A minibinder on the strands of a DUF736 protein

The surface this binder covers is a patch of strands and adjoining loops on a DUF736 domain-containing protein from Hyphomicrobiales. It combines small polar side chains, a leucine beside a glycine, and scattered charges. Every structure here is a prediction, and every verdict on binding is drawn from those predictions, with no measurement behind it.

Target sequence: MAVIGEFTTSGNTILGTVRTLTVGFKARLNPIDRTSRDAPDFRVMSGTAEVGAAWKSTSSDGEPYISVKLDDPSFPAPITAALWPSETDGDYALVWSRQKRDG

Starting minibinder, 91 residues: SPEKRRRAEAILREMRGLIEEYRRHPERADRIFAALVDGLDALWDGDAISDEDAMEFARQLDRIHKNPKGAYENLLAFHRDLRAAVMRTLN

The two are predicted to dock like this:
Amino acid sequence: MAVIGEFTTSGNTILGTVRTLTVGFKARLNPIDRTSRDAPDFRVMSGTAEVGAAWKSTSSDGEPYISVKLDDPSFPAPITAALWPSETDGDYALVWSRQKRDG
Amino acid sequence: SPEKRRRAEAILREMRGLIEEYRRHPERADRIFAALVDGLDALWDGDAISDEDAMEFARQLDRIHKNPKGAYENLLAFHRDLRAAVMRTLN
């Protein structure tokens, strides 16, 4: 697992940066009105580019977090991560873990 | 670049106008603060402020919005500090 971003809240918007060894960008989670149960709670933007979506969720322990999927043609693979509340109210850490795949 | 400076200065002027609207119409706070966040994002998207500054200014706006006592004075300080950060970044 790795922390790949730091985010903060201002009003209803969550904004921050995503940074890995080879990928770095500014990101803003804009809330959207859901049109179905499966629709995301946020659209993830970097400038004018839509780079992902996010869903409010609850862990098995009942802790709230935000599931984030980032994908862009410049990425070698989609980035799946979670925003977890950090020590400062309104702040989040974006935490990535490697997905296991059966071959 | 002169184009970046002109754009950043226009955004800062618009944000200053929003702060004066807040002074006259504090009942419009939710809309005004959303517009201030949009201005901050536009400065950040245009590289007129650093990532660290953008995050700290966003926190500052949220704190002011949630604590309306002295908000006008705090918004003036916010705008002054933001303008200084923009000028340092753009030379």

The binder meets the target with its second and third helices and the loop between them. Each variant is made from the best design so far, called the template, and compared with it.

1. Problem: What does D47Y do in the binder's loop? Solution: It is predicted to destabilize the complex. D47 forms a salt bridge with target K26, whereas tyrosine only rests against that lysine. The bulky ring may suit this spot poorly, though this variant cannot separate added size from lost charge.

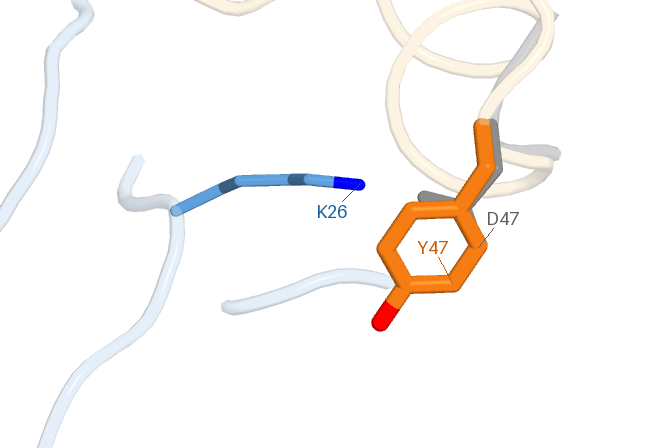
D47Y beside target K26, with the old side chain in gray, the new one in orange and the target in blue. Dashes in these pictures mark polar contacts in a single prediction; the description keeps to bonds found in a majority of the models.

2. Problem: How does D62Q, in helix 3, compare? Solution: The variant is expected to be a weaker binder. Like aspartate, glutamine lies against target T9 and S10 and hydrogen-bonds to the G11 backbone, while binder V37 gains contact with S10. These contacts do not explain the decline, although a longer side chain may fit less comfortably.

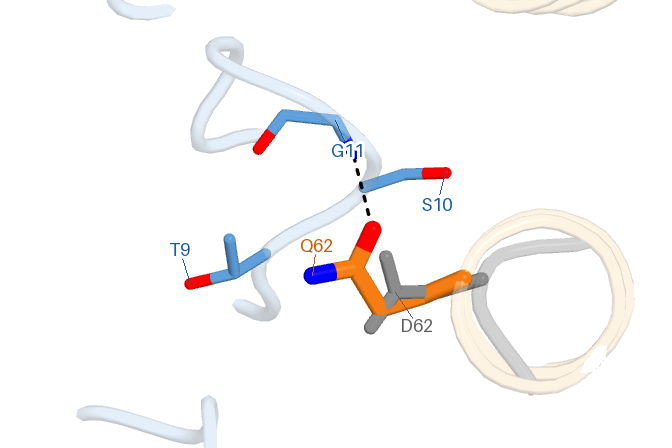
D62Q with target T9, S10 and G11.

3. Problem: What follows from G46E in helix 2? Solution: The edit is predicted to stabilize the complex and enters the template. Neither residue holds a steady contact with the target, so the interface offers no explanation. Glutamate favors a helix more than flexible glycine does, which may help the binder keep its shape.

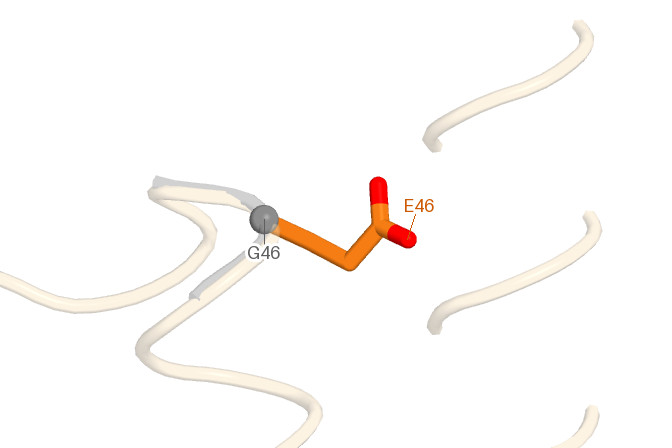
G46E, with no target residue near enough to be drawn.

4. Problem: What happens with W44T in helix 2? Solution: A much weaker binder is expected. W44 covers target L15, G16 and K26 and hydrogen-bonds to K26 through a backbone contact. Threonine makes only a hydrogen bond to K26. Binder D41 now engages that lysine, while D47 loses its salt bridge to it and V37 leaves target T13. Glycine has no side chain, so the broad ring probably fills a space over G16 that threonine cannot.

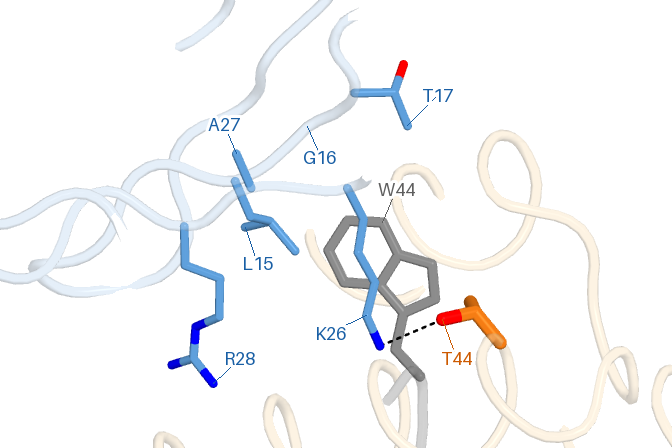
W44T with target L15, G16, T17, K26, A27 and R28.

5. Problem: What is the effect of D62E? Solution: It is predicted to destabilize the complex severely. Glutamate keeps the charge, the contact with target S10 and the bond to the G11 backbone. Binder V37 gains contact with S10, but R59 loses its hydrogen bond to target T8. Since glutamine also fares poorly, the extra carbon in both may disturb the seating of helix 3.

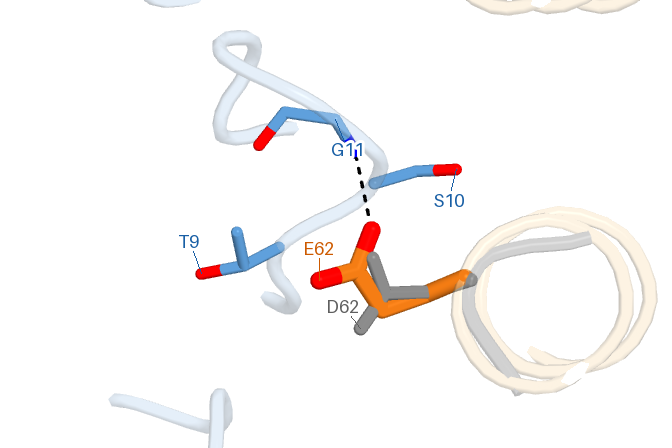
D62E with target T9, S10 and G11.

6. Problem: How does the loop respond to D47S? Solution: Predicted stability is essentially unchanged, and the template keeps D47. Serine gives up the salt bridge to target K26 and makes no steady contact in its place. That ion pair thus seems dispensable, as solvent-exposed ones often are, and tyrosine's earlier cost more likely comes from its bulk.

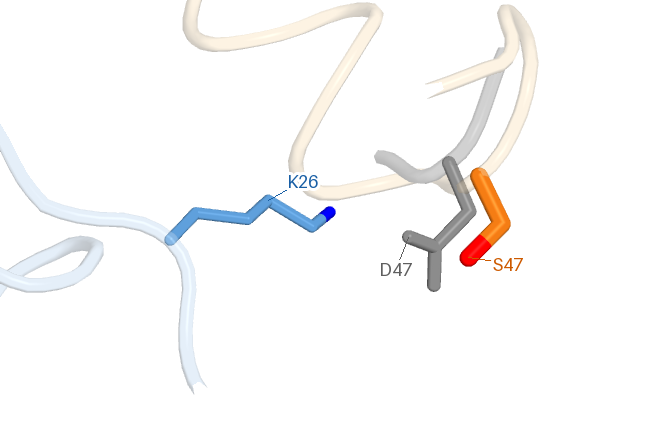
D47S with target K26.

7. Problem: What does M55A do to helix 3's hold on the target? Solution: The variant is expected to be a far weaker binder. M55 stretches across target E6, F7 and T8, but with alanine the complex has no reliably predicted arrangement. A lone methyl group presumably leaves too much of this strand uncovered.

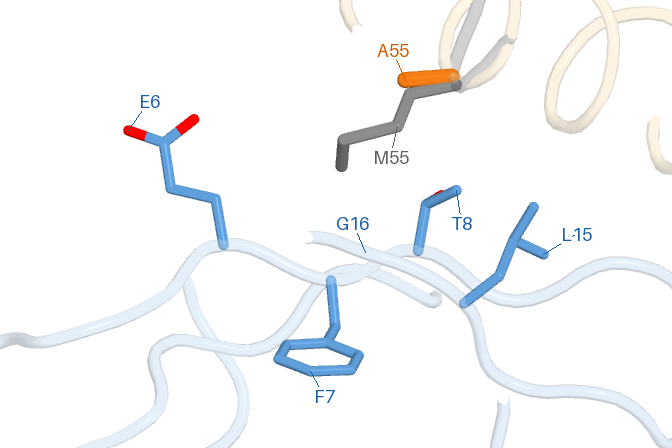
M55A laid onto the template's pose, with target E6, F7, T8, L15 and G16.

8. Problem: How does R59N, one helical turn along, fare? Solution: It is predicted to destabilize the complex greatly. R59 leans on target T8, hydrogen-bonds to it and forms a salt bridge with target D91. The variant cannot be placed with confidence. Asparagine can make hydrogen bonds, but probably lacks the reach and charge to serve both partners.

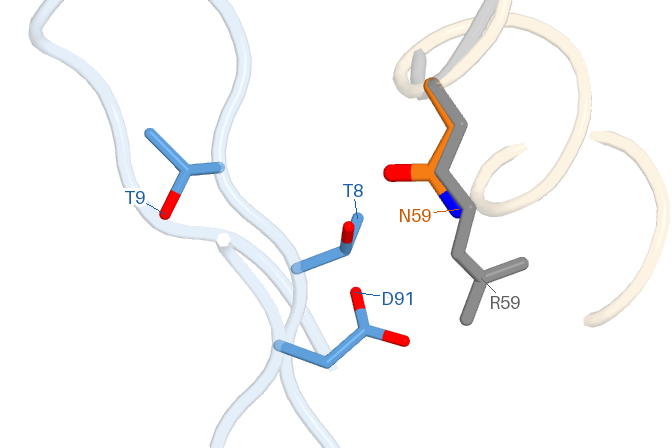
R59N overlaid on the template's pose, with target T8, T9 and D91.

9. Problem: What comes of A58S in helix 3? Solution: A far weaker binder is expected. A58 sits against target L15 and has a backbone hydrogen bond with S10, while the serine variant finds no dependable binding position. A hydroxyl beside leucine may be shielded from water without gaining a partner, and serine also favors helices less than alanine.

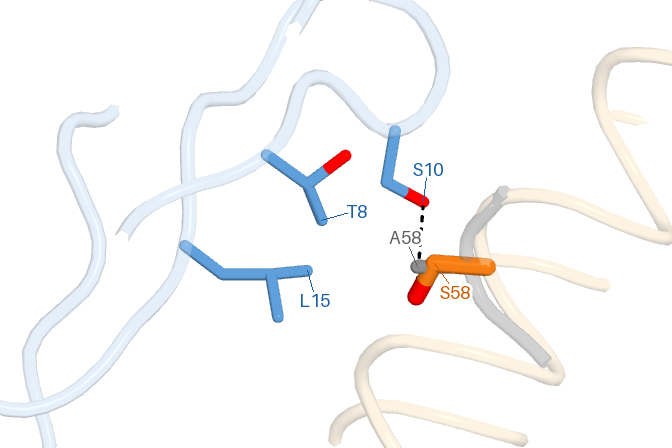
A58S with target T8, S10 and L15.

10. Problem: Does M55L alter the prediction? Solution: The variant is expected to bind about as well as the template, which retains M55. Leucine keeps the contacts with target E6 and T8 and exchanges F7 for L15. Set beside alanine, this suggests that nonpolar bulk matters more here than methionine's exact shape.

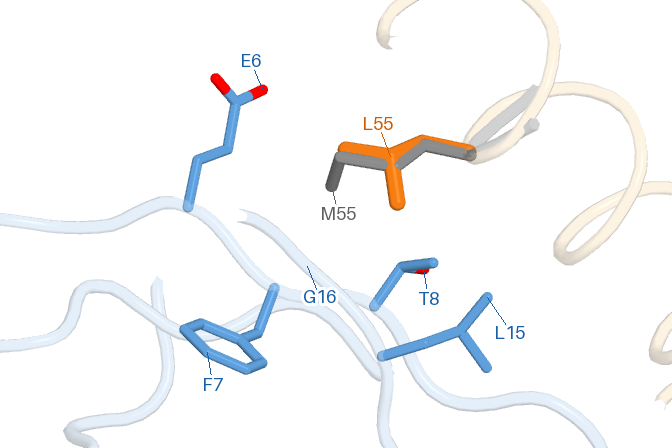
M55L with target E6, F7, T8, L15 and G16.

11. Problem: Where does W44S leave the complex? Solution: The edit is predicted to destabilize it sharply. Serine touches target K26 but loses tryptophan's backbone bond and its cover of L15 and G16. Binder D45 pairs with K26 in place of D47, D62 gains contact with target T9, and V37 leaves T13. As with threonine, rearranged contacts apparently cannot make up for the missing ring.

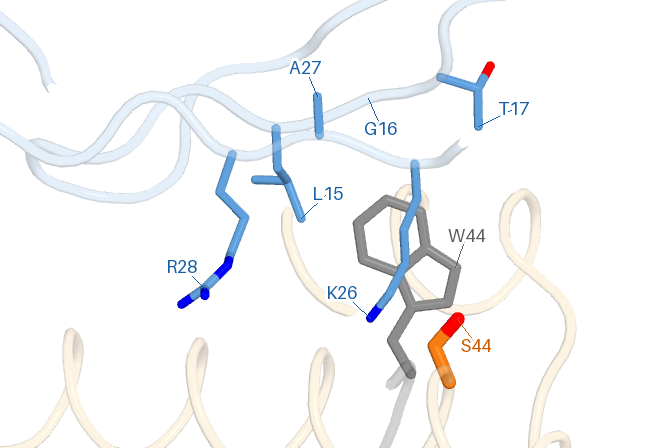
W44S with target L15, G16, T17, K26, A27 and R28.

12. Problem: What does D45N bring to helix 2? Solution: The variant is expected to be a stronger binder and becomes the template, carrying G46E with it. Both side chains only graze target K26 and G47, and binder M55 loses contact with target E6, so the contacts do not account for the gain. Removing a charge may ease repulsion from the binder's own D41, E46 and D47.

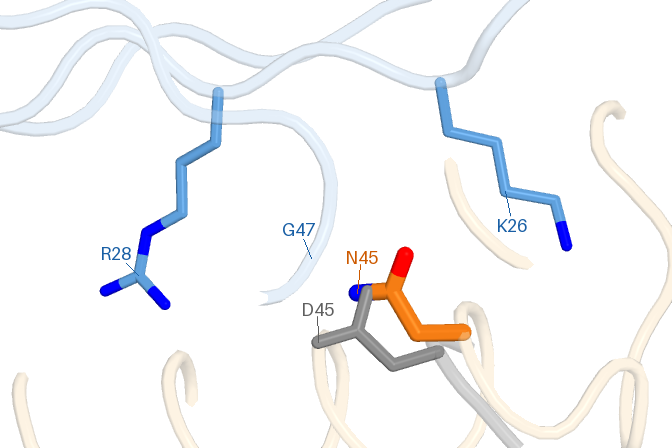
D45N with target K26, R28 and G47.

13. Problem: What is the result of L61F in helix 3? Solution: It is predicted to destabilize the complex. Phenylalanine, like leucine, hardly reaches target S10. Binder D62 gains contact with target T9, but R59 loses its hydrogen bond to T8, hinting that the larger ring nudges the helix while adding little to the interface.

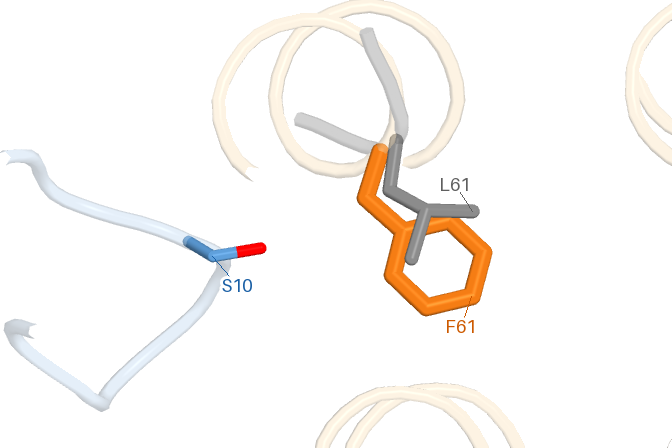
L61F with target S10.

14. Problem: How does V37F, in helix 2, turn out? Solution: The variant is expected to be a much weaker binder. V37 rests on target T13, whereas with phenylalanine the binder's placement becomes uncertain. The rigid ring may be too large for the space beside this threonine.

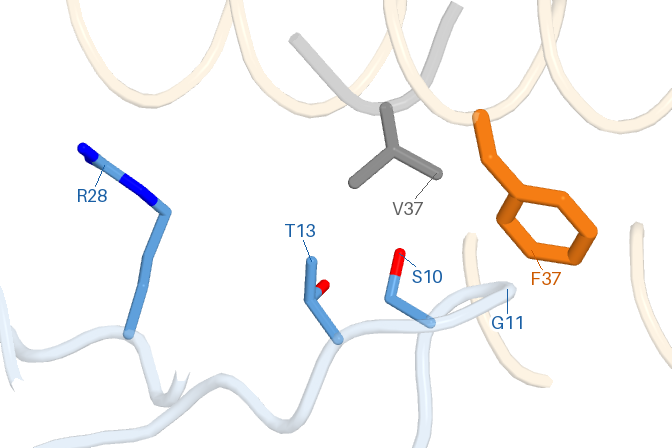
V37F with target S10, G11, T13 and R28.

15. Problem: What happens when R59E reverses a charge? Solution: The edit is predicted to destabilize the complex heavily. No trustworthy arrangement emerges to replace arginine's hold on target T8 and D91. Glutamate would face D91 with a like charge, but neutral asparagine also fares very poorly, so losing arginine is probably damaging in itself.

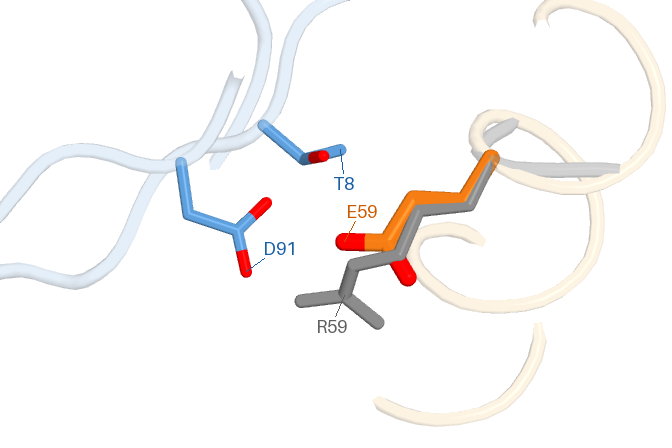
R59E superposed on the template's pose, with target T8 and D91.

16. Problem: What does D41I do in helix 2? Solution: It is predicted to stabilize the complex and joins D45N and G46E in the template. D41 both touches target R28 and forms a salt bridge with it, while isoleucine keeps only the packing. Binder W44 and M55 also lose contacts with target T17 and G16, respectively. The gain is not evident from the contacts, but isoleucine may suit the hydrocarbon stem of R28 and is easier to remove from water.

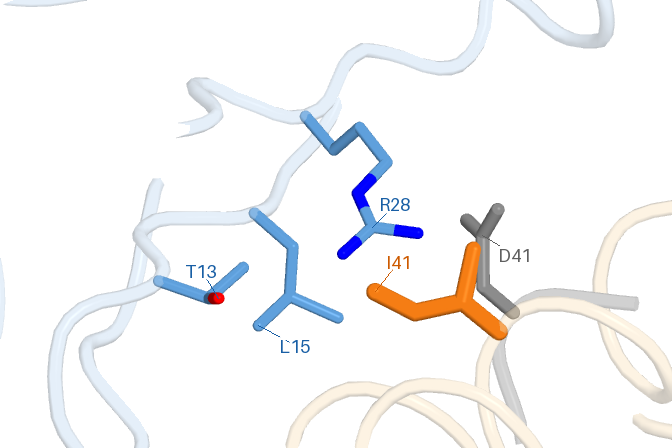
D41I with target T13, L15 and R28.

17. Problem: How does M55F compare with the template? Solution: No appreciable change in stability is predicted, and M55 stays. The ring keeps target T8 and trades E6 and F7 for L15 and G16. Binder I41 gains contact with L15, while D51 leaves target T17 and R59 stops packing against T8. These gains and losses seem to balance, and the position again accepts a sizeable nonpolar group.

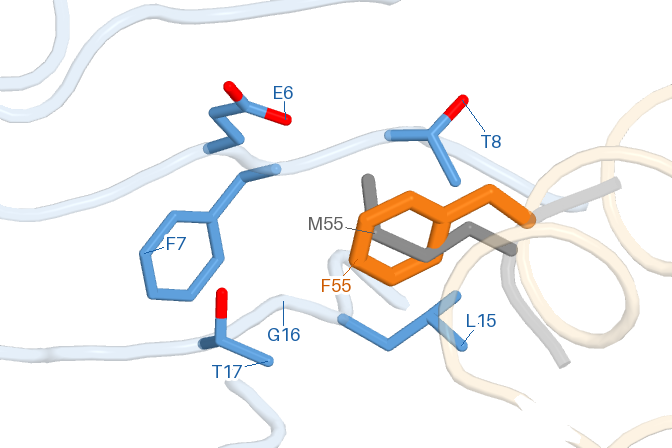
M55F with target E6, F7, T8, L15, G16 and T17.

18. Problem: What is the outcome of A58R? Solution: A drastically weaker binder is expected. Alanine nestles by target L15 and S10, but the arginine variant has no convincing bound arrangement. A long, charged chain probably cannot fit where the helix lies so close to the strands. Together with serine, this points to a small, nonpolar site.

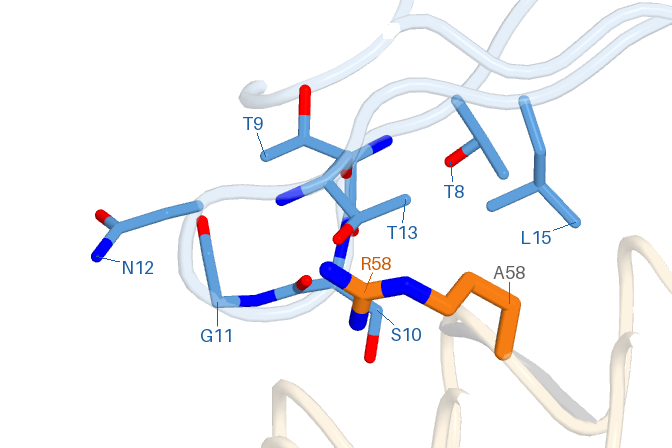
A58R laid onto the template's pose, with target T8, T9, S10, G11, N12, T13 and L15.

19. Problem: What difference does V37L make? Solution: The variant is expected to be a comparable binder, so the template keeps V37. Leucine preserves the contact with target T13 and also reaches S10, without evident benefit. There seems to be room for a slightly larger aliphatic chain, though not for phenylalanine.

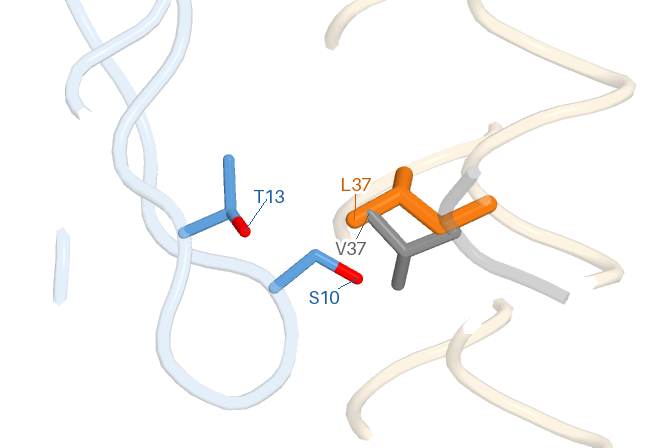
V37L with target S10 and T13.

The best design is D41I+D45N+G46E, which is expected to be a much stronger binder than the starting design. Its interface is predicted with confidence, and in it binder D38 forms a salt bridge with target R28 while M55 again touches target E6.

Final sequence: SPEKRRRAEAILREMRGLIEEYRRHPERADRIFAALVDGLIALWNEDAISDEDAMEFARQLDRIHKNPKGAYENLLAFHRDLRAAVMRTLN

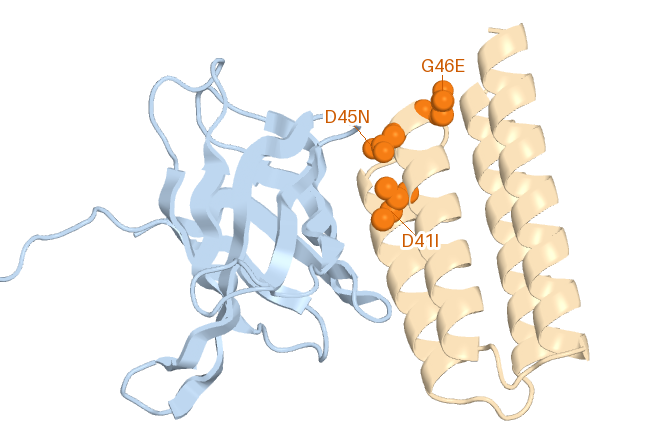
The final complex, with the target in pale blue, the binder in pale orange and the side chains changed from the start as orange spheres.

The predictions favor an interface carried by binder positions 44, 55, 58, 59 and 62. Tryptophan at 44 covers target L15, G16 and K26, and a sizeable nonpolar residue at 55 (methionine, leucine or phenylalanine) lies by target T8. Alanine at 58 fits against target L15, arginine at 59 reaches T8 and D91, and short aspartate at 62 meets the G11 backbone.

Around this core, they favor valine or leucine at binder position 37, isoleucine over aspartate at 41, asparagine at 45 and glutamate at 46, the last two probably acting indirectly. The salt bridge to target K26 appears optional. They disfavor shrinking 44 or 55, shortening or reversing the charge at 59, adding polarity or bulk at 58, lengthening 62, and placing aromatic rings at 37, 47 or 61.